# Side-chain swaps in a minibinder for a CopG domain protein

The target was a bacterial ribbon-helix-helix protein CopG domain-containing protein.

Target sequence: MPAQTHITPTSIKLPGELRDRLQNLAKARKRTPHALMLQALETYVTREEQWEALRQEALAAHEAFMLTGLHVSAKEADDWLAELEAGNDVEPPQCHI

Starting binder sequence: SVEEEKEEFEESLRRELAALRRQLRRQGPDGVLTPGLIAAIYRAFRKLKRLIKSFGKDKTLAEVEEEAARIKRALREAIQFFIDIYKLYAAQ

A model of the two together, with the target as the first chain:
């Protein structure tokens, strides 16, 4: 998103133990502590965004069920999950009312 | 070794799926799942399988373990949504 790539200064206070661990890691990897912190924050935010997207999909699915009644029975789901547990990449069963 | 770690990840996936199946069975034969939640579980399963295949090629052990933990957490949350949807459906 190039329109929003402007850098805004931000500061964070670190506990001394964490700061020391960060500095030692940065030395080992021949990077600056700042570069490692930025990488860690980007990784964390990306992971949490993926999590949030999954949660929002589940909420939307709940709302769609309330409107339509489309579902898969516990039996159908269990049969499908058994295939996944066995290592088989089987598409989910078709939903119904 | 890489092969031992891959097998351990595969076993962890099997354990998560077995746990989900046990939770679904405890809800009884009237339990239900919604289309979106099933799709989310399938996507998580495929991401984990793809991640296991990438181990030793494109990713370090630490990277694979961290990503797998996120995917396993997603599966546990999907289990919780199974429970919630079952209760909602039974109340209708």
């Amino acid at each position: 998103m190039p329109a929003q790539t402007h850098i805004t200064p931000t500061s964070i206070k670190l506990p001394g133990e964490l700061r020391d661990r960060l500095q030692n890691l940065a030395k080992a990897r021949k990077r600056t502590p700042h570069a490692l912190m930025l990488q860690a924050l980007e990784t964390y935010v990306t992971r949490e965004e993926q999590w949030e997207a999954l949660r929002q999909e589940a909420l939307a699915a709940h709302e769609a069920f309330m409107l339509t009644g489309l579902h898969v029975s516990a039996k159908e789901a269990d049969d499908w999950l058994a295939e996944l547990e066995a290592g088989n990449d089987v598409e989910p069963p078709q939903c119904h009312i | 070794s890489v092969e031992e770690e891959k097998e351990e990840f595969e076993e962890s996936l099997r354990r998560e799926l077995a746990a989900l199946r046990r939770q679904l069975r405890r809800q009884g034969p009237d339990g239900v799942l919604t289309p979106g939640l099933i799709a989310a579980i399938y996507r998580a399963f495929r991401k984990l399988k793809r991640l296991i295949k990438s181990f030793g090629k494109d990713k370090t052990l630490a990277e694979v373990e961290e990503e797998a933990a996120r995917i396993k957490r997603a599966l546990r949350e999907a289990i919780q949504f199974f429970i919630d949807i079952y209760k909602l459906y039974a109340a209708q």

Every structure and every change in binding described here was predicted by computer, with nothing measured at the bench.

## The binder's first helix

The first design carried Arg21Glu. In the starting binder, Arg21 formed salt bridges with the target's Asp78 and Glu85 and lay against its Leu81 and Ala82. The swap ranked lower, and the variant could not be placed reliably on the target. A negative charge between acidic residues probably turned attraction into repulsion.

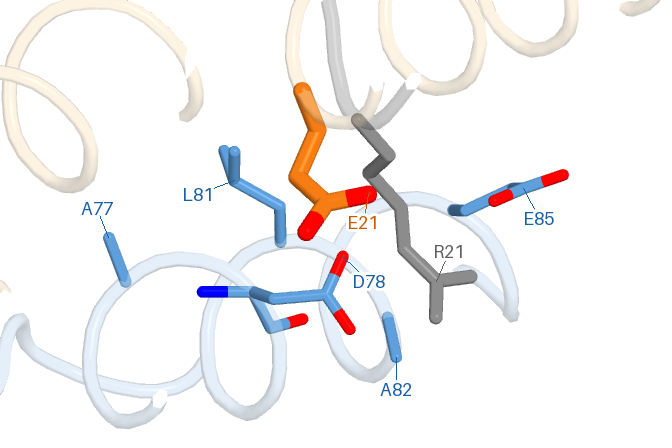
Arg21Glu laid onto the earlier design's pose, with the old side chain gray, the new one orange, and target residues including Asp78, Leu81 and Glu85 blue. In every panel, a dashed line is a polar contact in that particular model; the text counts only contacts that most of the models share.

Arg21Tyr replaced the same bridging arginine with an aromatic ring. Predicted binding was weaker, again without a trustworthy model of the complex. Tyrosine can donate a hydrogen bond, but it lacks the positive charge that this acidic patch seemed to prefer.

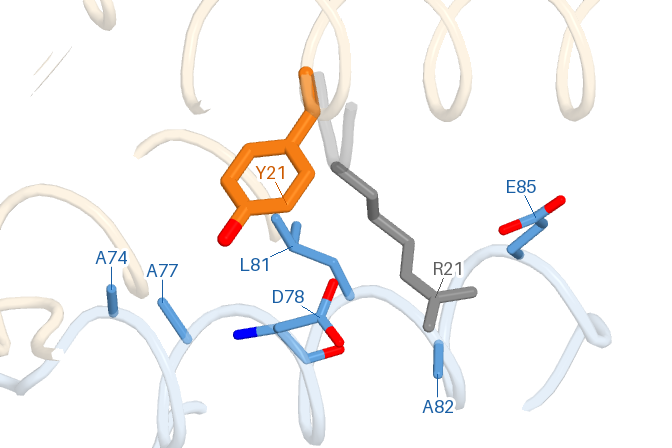
Arg21Tyr overlaid on the earlier pose, near target Asp78, Leu81 and Glu85.

Arg21Asp put a short acidic side chain where arginine had spanned the target's Asp78 and Glu85. The calculation disfavored it and settled on no dependable arrangement. Aspartate likely suffered the same repulsion as glutamate, with less reach toward target Leu81.

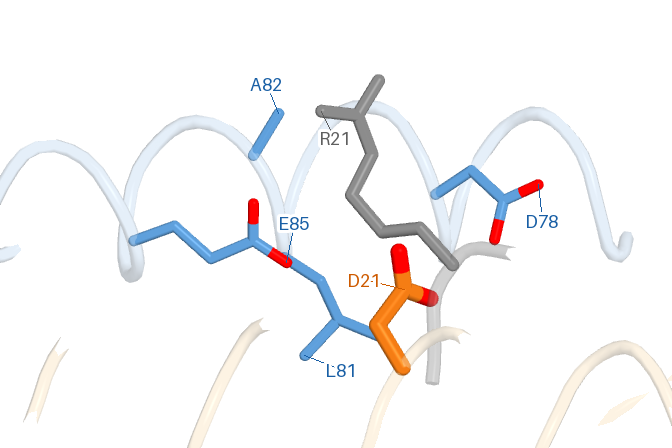
Arg21Asp with target Asp78, Leu81, Ala82 and Glu85.

One helical turn earlier, Leu17Arg changed a leucine that rested on the target's Leu84 and Glu85. The result was a predicted loss, with the binder's placement uncertain. Arginine could in principle pair with that glutamate, but leucine's nonpolar packing may have been worth more.

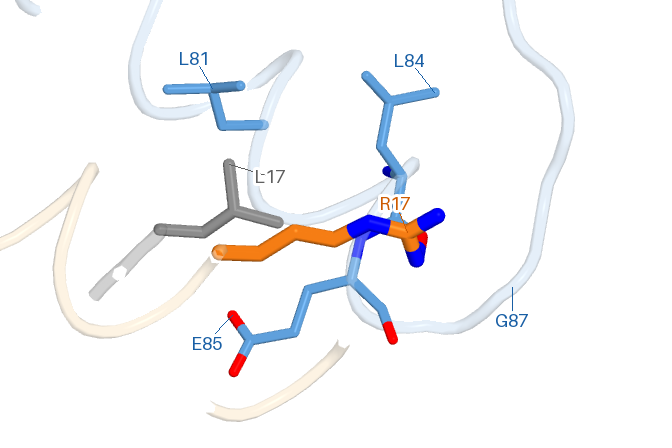
Leu17Arg beside target Leu81, Leu84 and Glu85.

Leu24Ala trimmed a side chain that touched the target's Ala74 and Ala77. This design ranked below the start and gave no reliable contacts to inspect. Those target alanines protrude very little, so the binder may need a longer side chain to meet them.

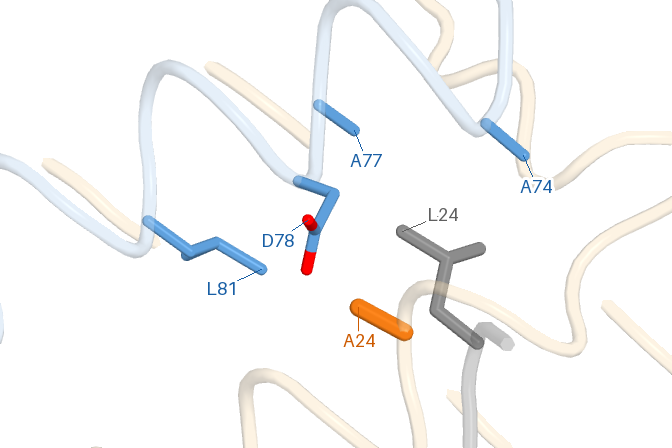
Leu24Ala laid onto the earlier pose, facing target Ala74 and Ala77.

Leu20Phe enlarged a residue in contact with the target's Leu81. Predicted binding was about the same, so the start remained the running best. The ring met the same leucine, suggesting that either hydrophobic side chain could do the job.

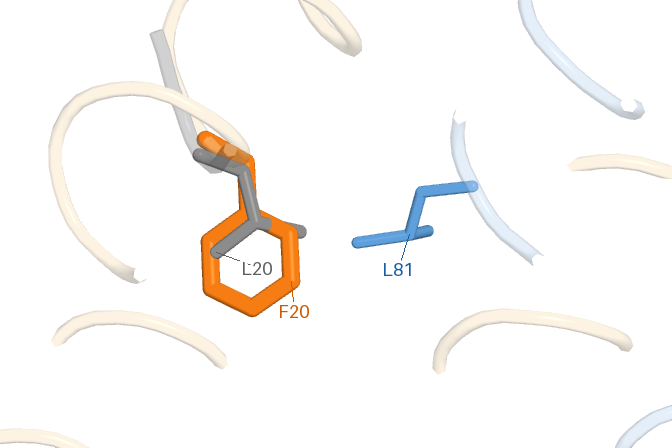
Leu20Phe next to target Leu81.

## Across the binder's three helices

On the second helix, Phe45Tyr added a hydroxyl to a ring lying against the target's Leu84 and Asp89. The design ranked higher and became the running best. Tyr45 kept those partners, while the binder's Tyr42 stopped packing against target Asp89 and Val90. A polar tip may suit this border between oily and charged surface, though no new hydrogen bond appeared to explain the gain.

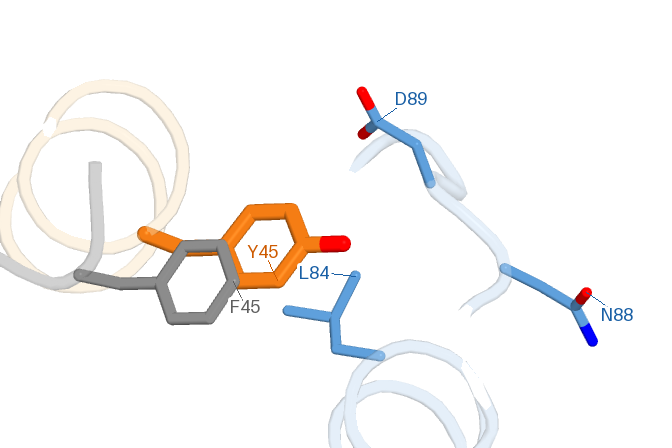
Phe45Tyr among target Leu84, Asn88 and Asp89.

With Tyr45 carried forward, Arg21Asn exchanged the arginine that paired with target Asp78 and Glu85 for a small amide. The predicted loss was large, and no credible bound structure emerged. Being short and neutral, asparagine probably replaced neither arginine's charge nor its packing.

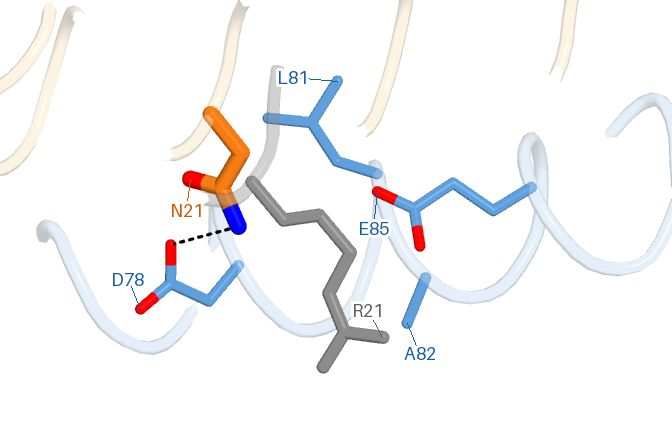
Arg21Asn with target Asp78, Leu81, Ala82 and Glu85.

Glu77Arg reversed a charge on the third helix, where the glutamate leaned on the target's Trp51. Predicted binding was stronger, and Arg77 joined Tyr45 in the running best. Arginine kept the tryptophan contact, and the binder's Ile85 took over from its Phe81 in touching target Ala58. A positive side chain can interact favorably with an aromatic ring, which is one plausible reason for the gain.

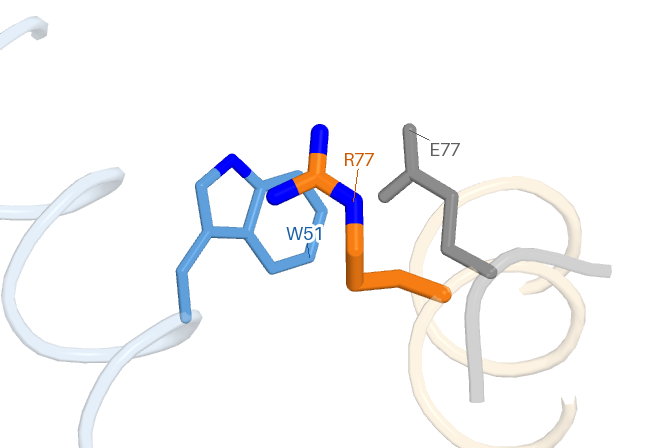
Glu77Arg against target Trp51.

Arg21Lys offered a different basic residue in place of the arginine bridging target Asp78 and Glu85. The ranking hardly moved, and arginine stayed. Lysine held the salt bridge to target Glu85 and the contact with Leu81, but let go of Asp78 and Ala82. A positive charge on a long chain seemed to matter more than arginine's full set of contacts.

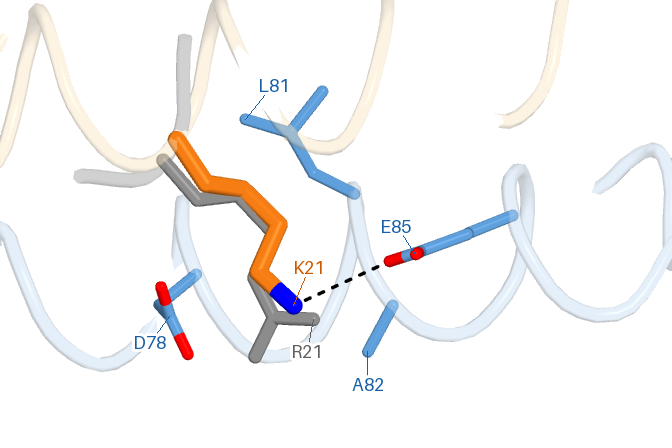
Arg21Lys near target Asp78, Leu81 and Glu85.

Back on the third helix, Phe81Leu removed a ring that sat against the target's Leu54 and Arg55. The calculation had no clear preference, and the swap was not kept. Leucine retained those neighbors and also reached target Trp51 and Ala58, so touching more residues did not by itself raise the rank.

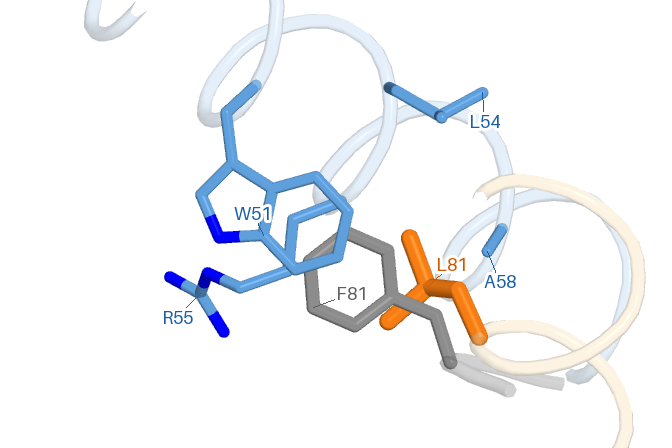
Phe81Leu with target Trp51, Leu54, Arg55 and Ala58.

## The second helix at the target's Trp80

Ile41Phe placed an aromatic ring where isoleucine nestled against the target's Trp80. It ranked far below the running best. Phenylalanine touched both Trp80 and Leu81 of the target. Elsewhere, binder Leu24, Tyr42 and Phe81 gained contacts with target Ala77, Glu91 and Ala58, respectively, while binder Ile85 lost target Leu59. The bulkier ring may have disturbed how the helices sat, though the contacts alone did not explain so large a drop.

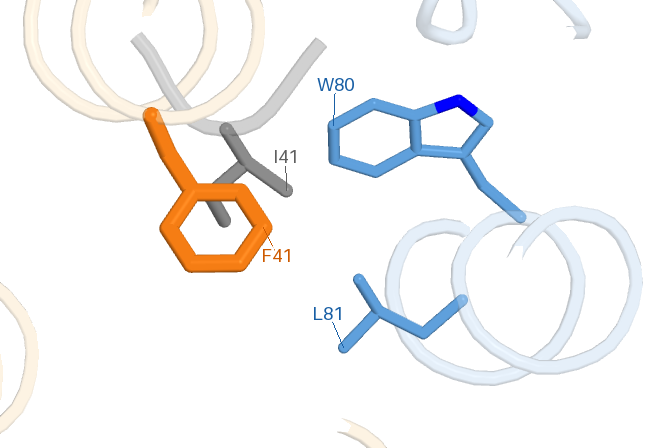
Ile41Phe beside target Trp80 and Leu81.

Next door, Tyr42His altered a residue that lay against the target's Trp80 and Pro92 and hydrogen-bonded to its Asp89. Predicted binding weakened. Histidine preserved all of these interactions, leaving the cause unclear, although its smaller, more polar ring may have covered the tryptophan and proline less well.

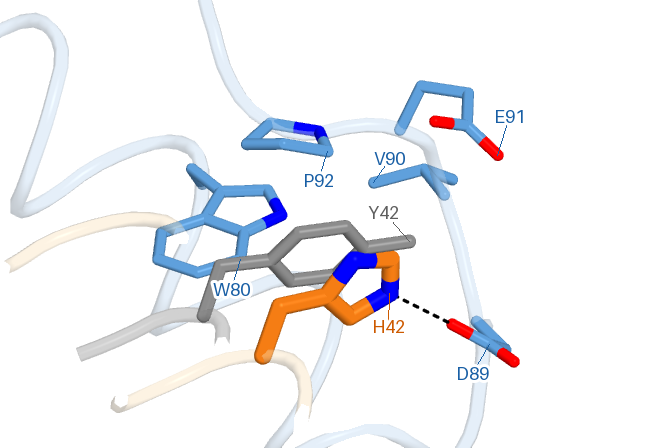
Tyr42His with target Trp80, Asp89 and Pro92.

## The first helix and the adjoining loop

Arg21Trp brought the largest aromatic side chain to the position that paired with target Asp78 and Glu85. The calculation strongly disfavored it and left the binding geometry unresolved. A rigid, uncharged ring was presumably a poor substitute for a flexible cation between these acids.

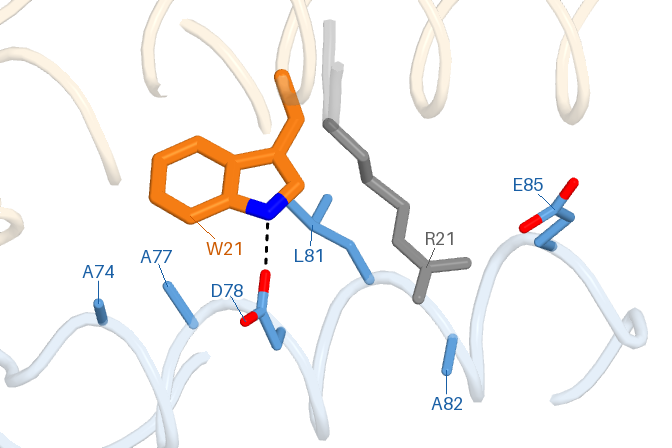
Arg21Trp near target Asp78, Leu81, Ala82 and Glu85.

A turn further along, Arg25Lys changed another salt-bridge partner of the target's Asp78. This design ranked about level with the running best, which kept Arg25. Lysine maintained the bridge and also packed against the aspartate, so either positive residue appeared adequate.

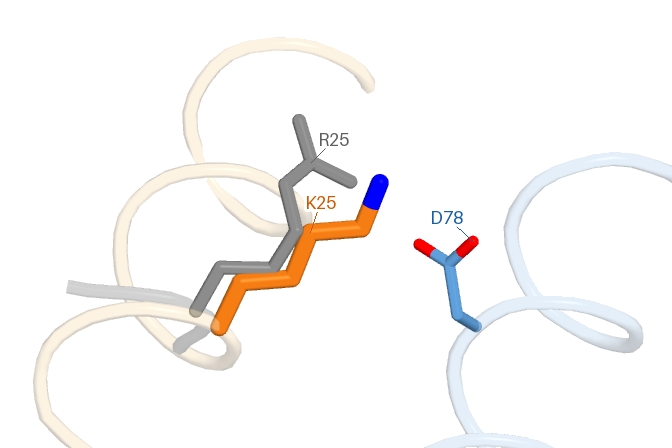
Arg25Lys facing target Asp78.

In the binder's loop, Val32Met lengthened a side chain that touched the target's His71. The outcome was a predicted loss. Methionine kept that contact and added target Phe65, so the contacts offered no obvious cause. The flanking binder residues, Gly31 and Leu33, made backbone hydrogen bonds to the target, and a branched valine may better support that extended shape.

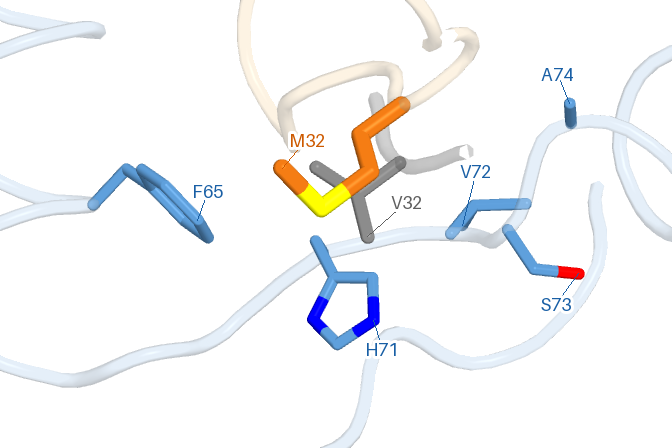
Val32Met with target Phe65, His71 and Val72.

Arg21Tyr then returned, now in a binder carrying Tyr45 and Arg77, again replacing the arginine that bridged target Asp78 and Glu85. Predicted binding was far weaker. This time the complex could be modelled, with tyrosine lying against target Ala77, Asp78 and Leu81 and hydrogen-bonding to Asp78.

Contacts changed along the helix as well. Binder Arg14 reached target Gly87, while binder Ala18 touched target Glu85 and binder Arg22 formed a salt bridge with it. Meanwhile, binder Leu17 lost target Leu84 and Glu85, and binder Leu20 lost target Leu81. The new interactions apparently could not make up for the missing charge at position 21 and the lost leucine packing.

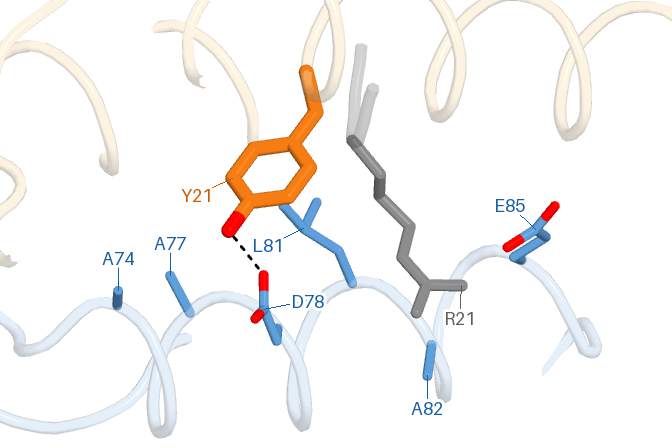
Arg21Tyr among target Ala77, Asp78, Leu81 and Glu85.

## The third helix at the target's Ala58

Phe82Val shrank a residue that only grazed the target's Ala58. The design ranked lower. Valine made fuller contact with that alanine, and binder Tyr86 gained contacts with target His62 and Phe65. None of this accounted for the loss, though valine's modest tendency to form helices may have contributed.

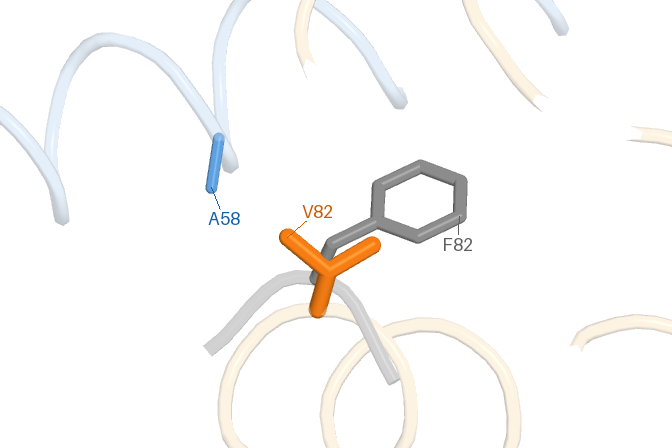
Phe82Val next to target Ala58.

Phe82His replaced the same phenylalanine, at the fringe of target Ala58, with a smaller, polar ring. The calculation favored it, making this the running best. His82 settled against that alanine, binder Thr34 gained target Ala61, and binder Arg77 gained target Leu54. Binder Leu20 lost target Leu81, and binder Arg43 lost its salt bridge to target Glu57. Since valine had also reached the alanine, that contact alone could not explain the gain. A compact, flat ring may have let the surrounding interface fit better.

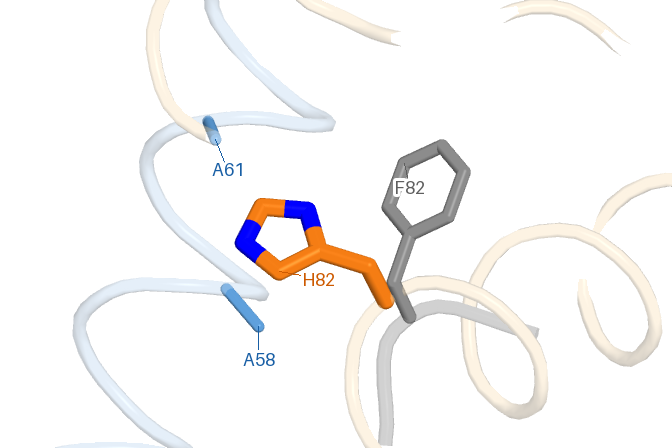
Phe82His with target Ala58 and Ala61.

## The interface as a whole

The best design overall was Phe45Tyr + Glu77Arg + Phe82His, which ranked far higher than the start and had a confidently predicted interface.

Its sequence: SVEEEKEEFEESLRRELAALRRQLRRQGPDGVLTPGLIAAIYRAYRKLKRLIKSFGKDKTLAEVEEEAARIKRALRRAIQFHIDIYKLYAAQ

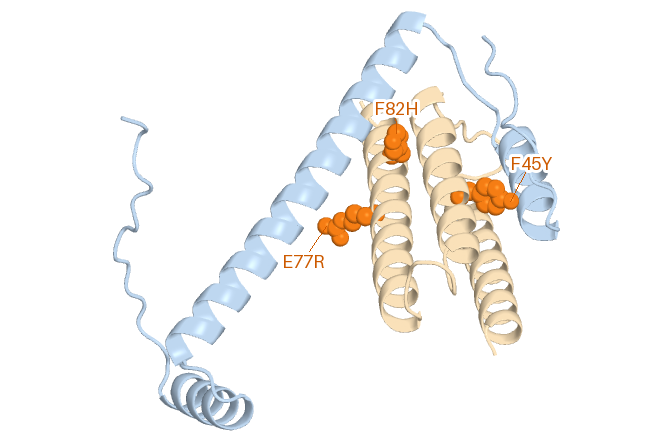
The whole final complex, with the target pale blue, the binder pale orange and the side chains that differ from the start as orange spheres.

On the binder's first helix, the predictions favored long, positive side chains facing the target's Asp78 and Glu85. Arginine or lysine served at positions 21 and 25, whereas acidic, aromatic and short neutral residues all ranked lower at 21. Nonpolar packing nearby also seemed to matter: leucine was preferred to arginine at 17 and to alanine at 24, while position 20 accepted leucine or phenylalanine.

In the loop, the favored design kept backbone hydrogen bonds from binder Gly31 and Leu33 to target Ala74 and Val72, with valine preferred to methionine between them. On the second helix, binder Ile38, Ile41 and Tyr42 covered the target's Trp80. The predictions argued against a bulky phenylalanine at 41 or a smaller histidine at 42, and favored tyrosine at 45, beside target Leu84 and Asp89.

On the third helix, they favored arginine over glutamate at 77 against the target's Trp51, either phenylalanine or leucine at 81 against its Leu54, and histidine over phenylalanine or valine at 82 against its Ala58. Across the interface, matching charge and side-chain shape was a better guide to predicted binding than simply adding contacts.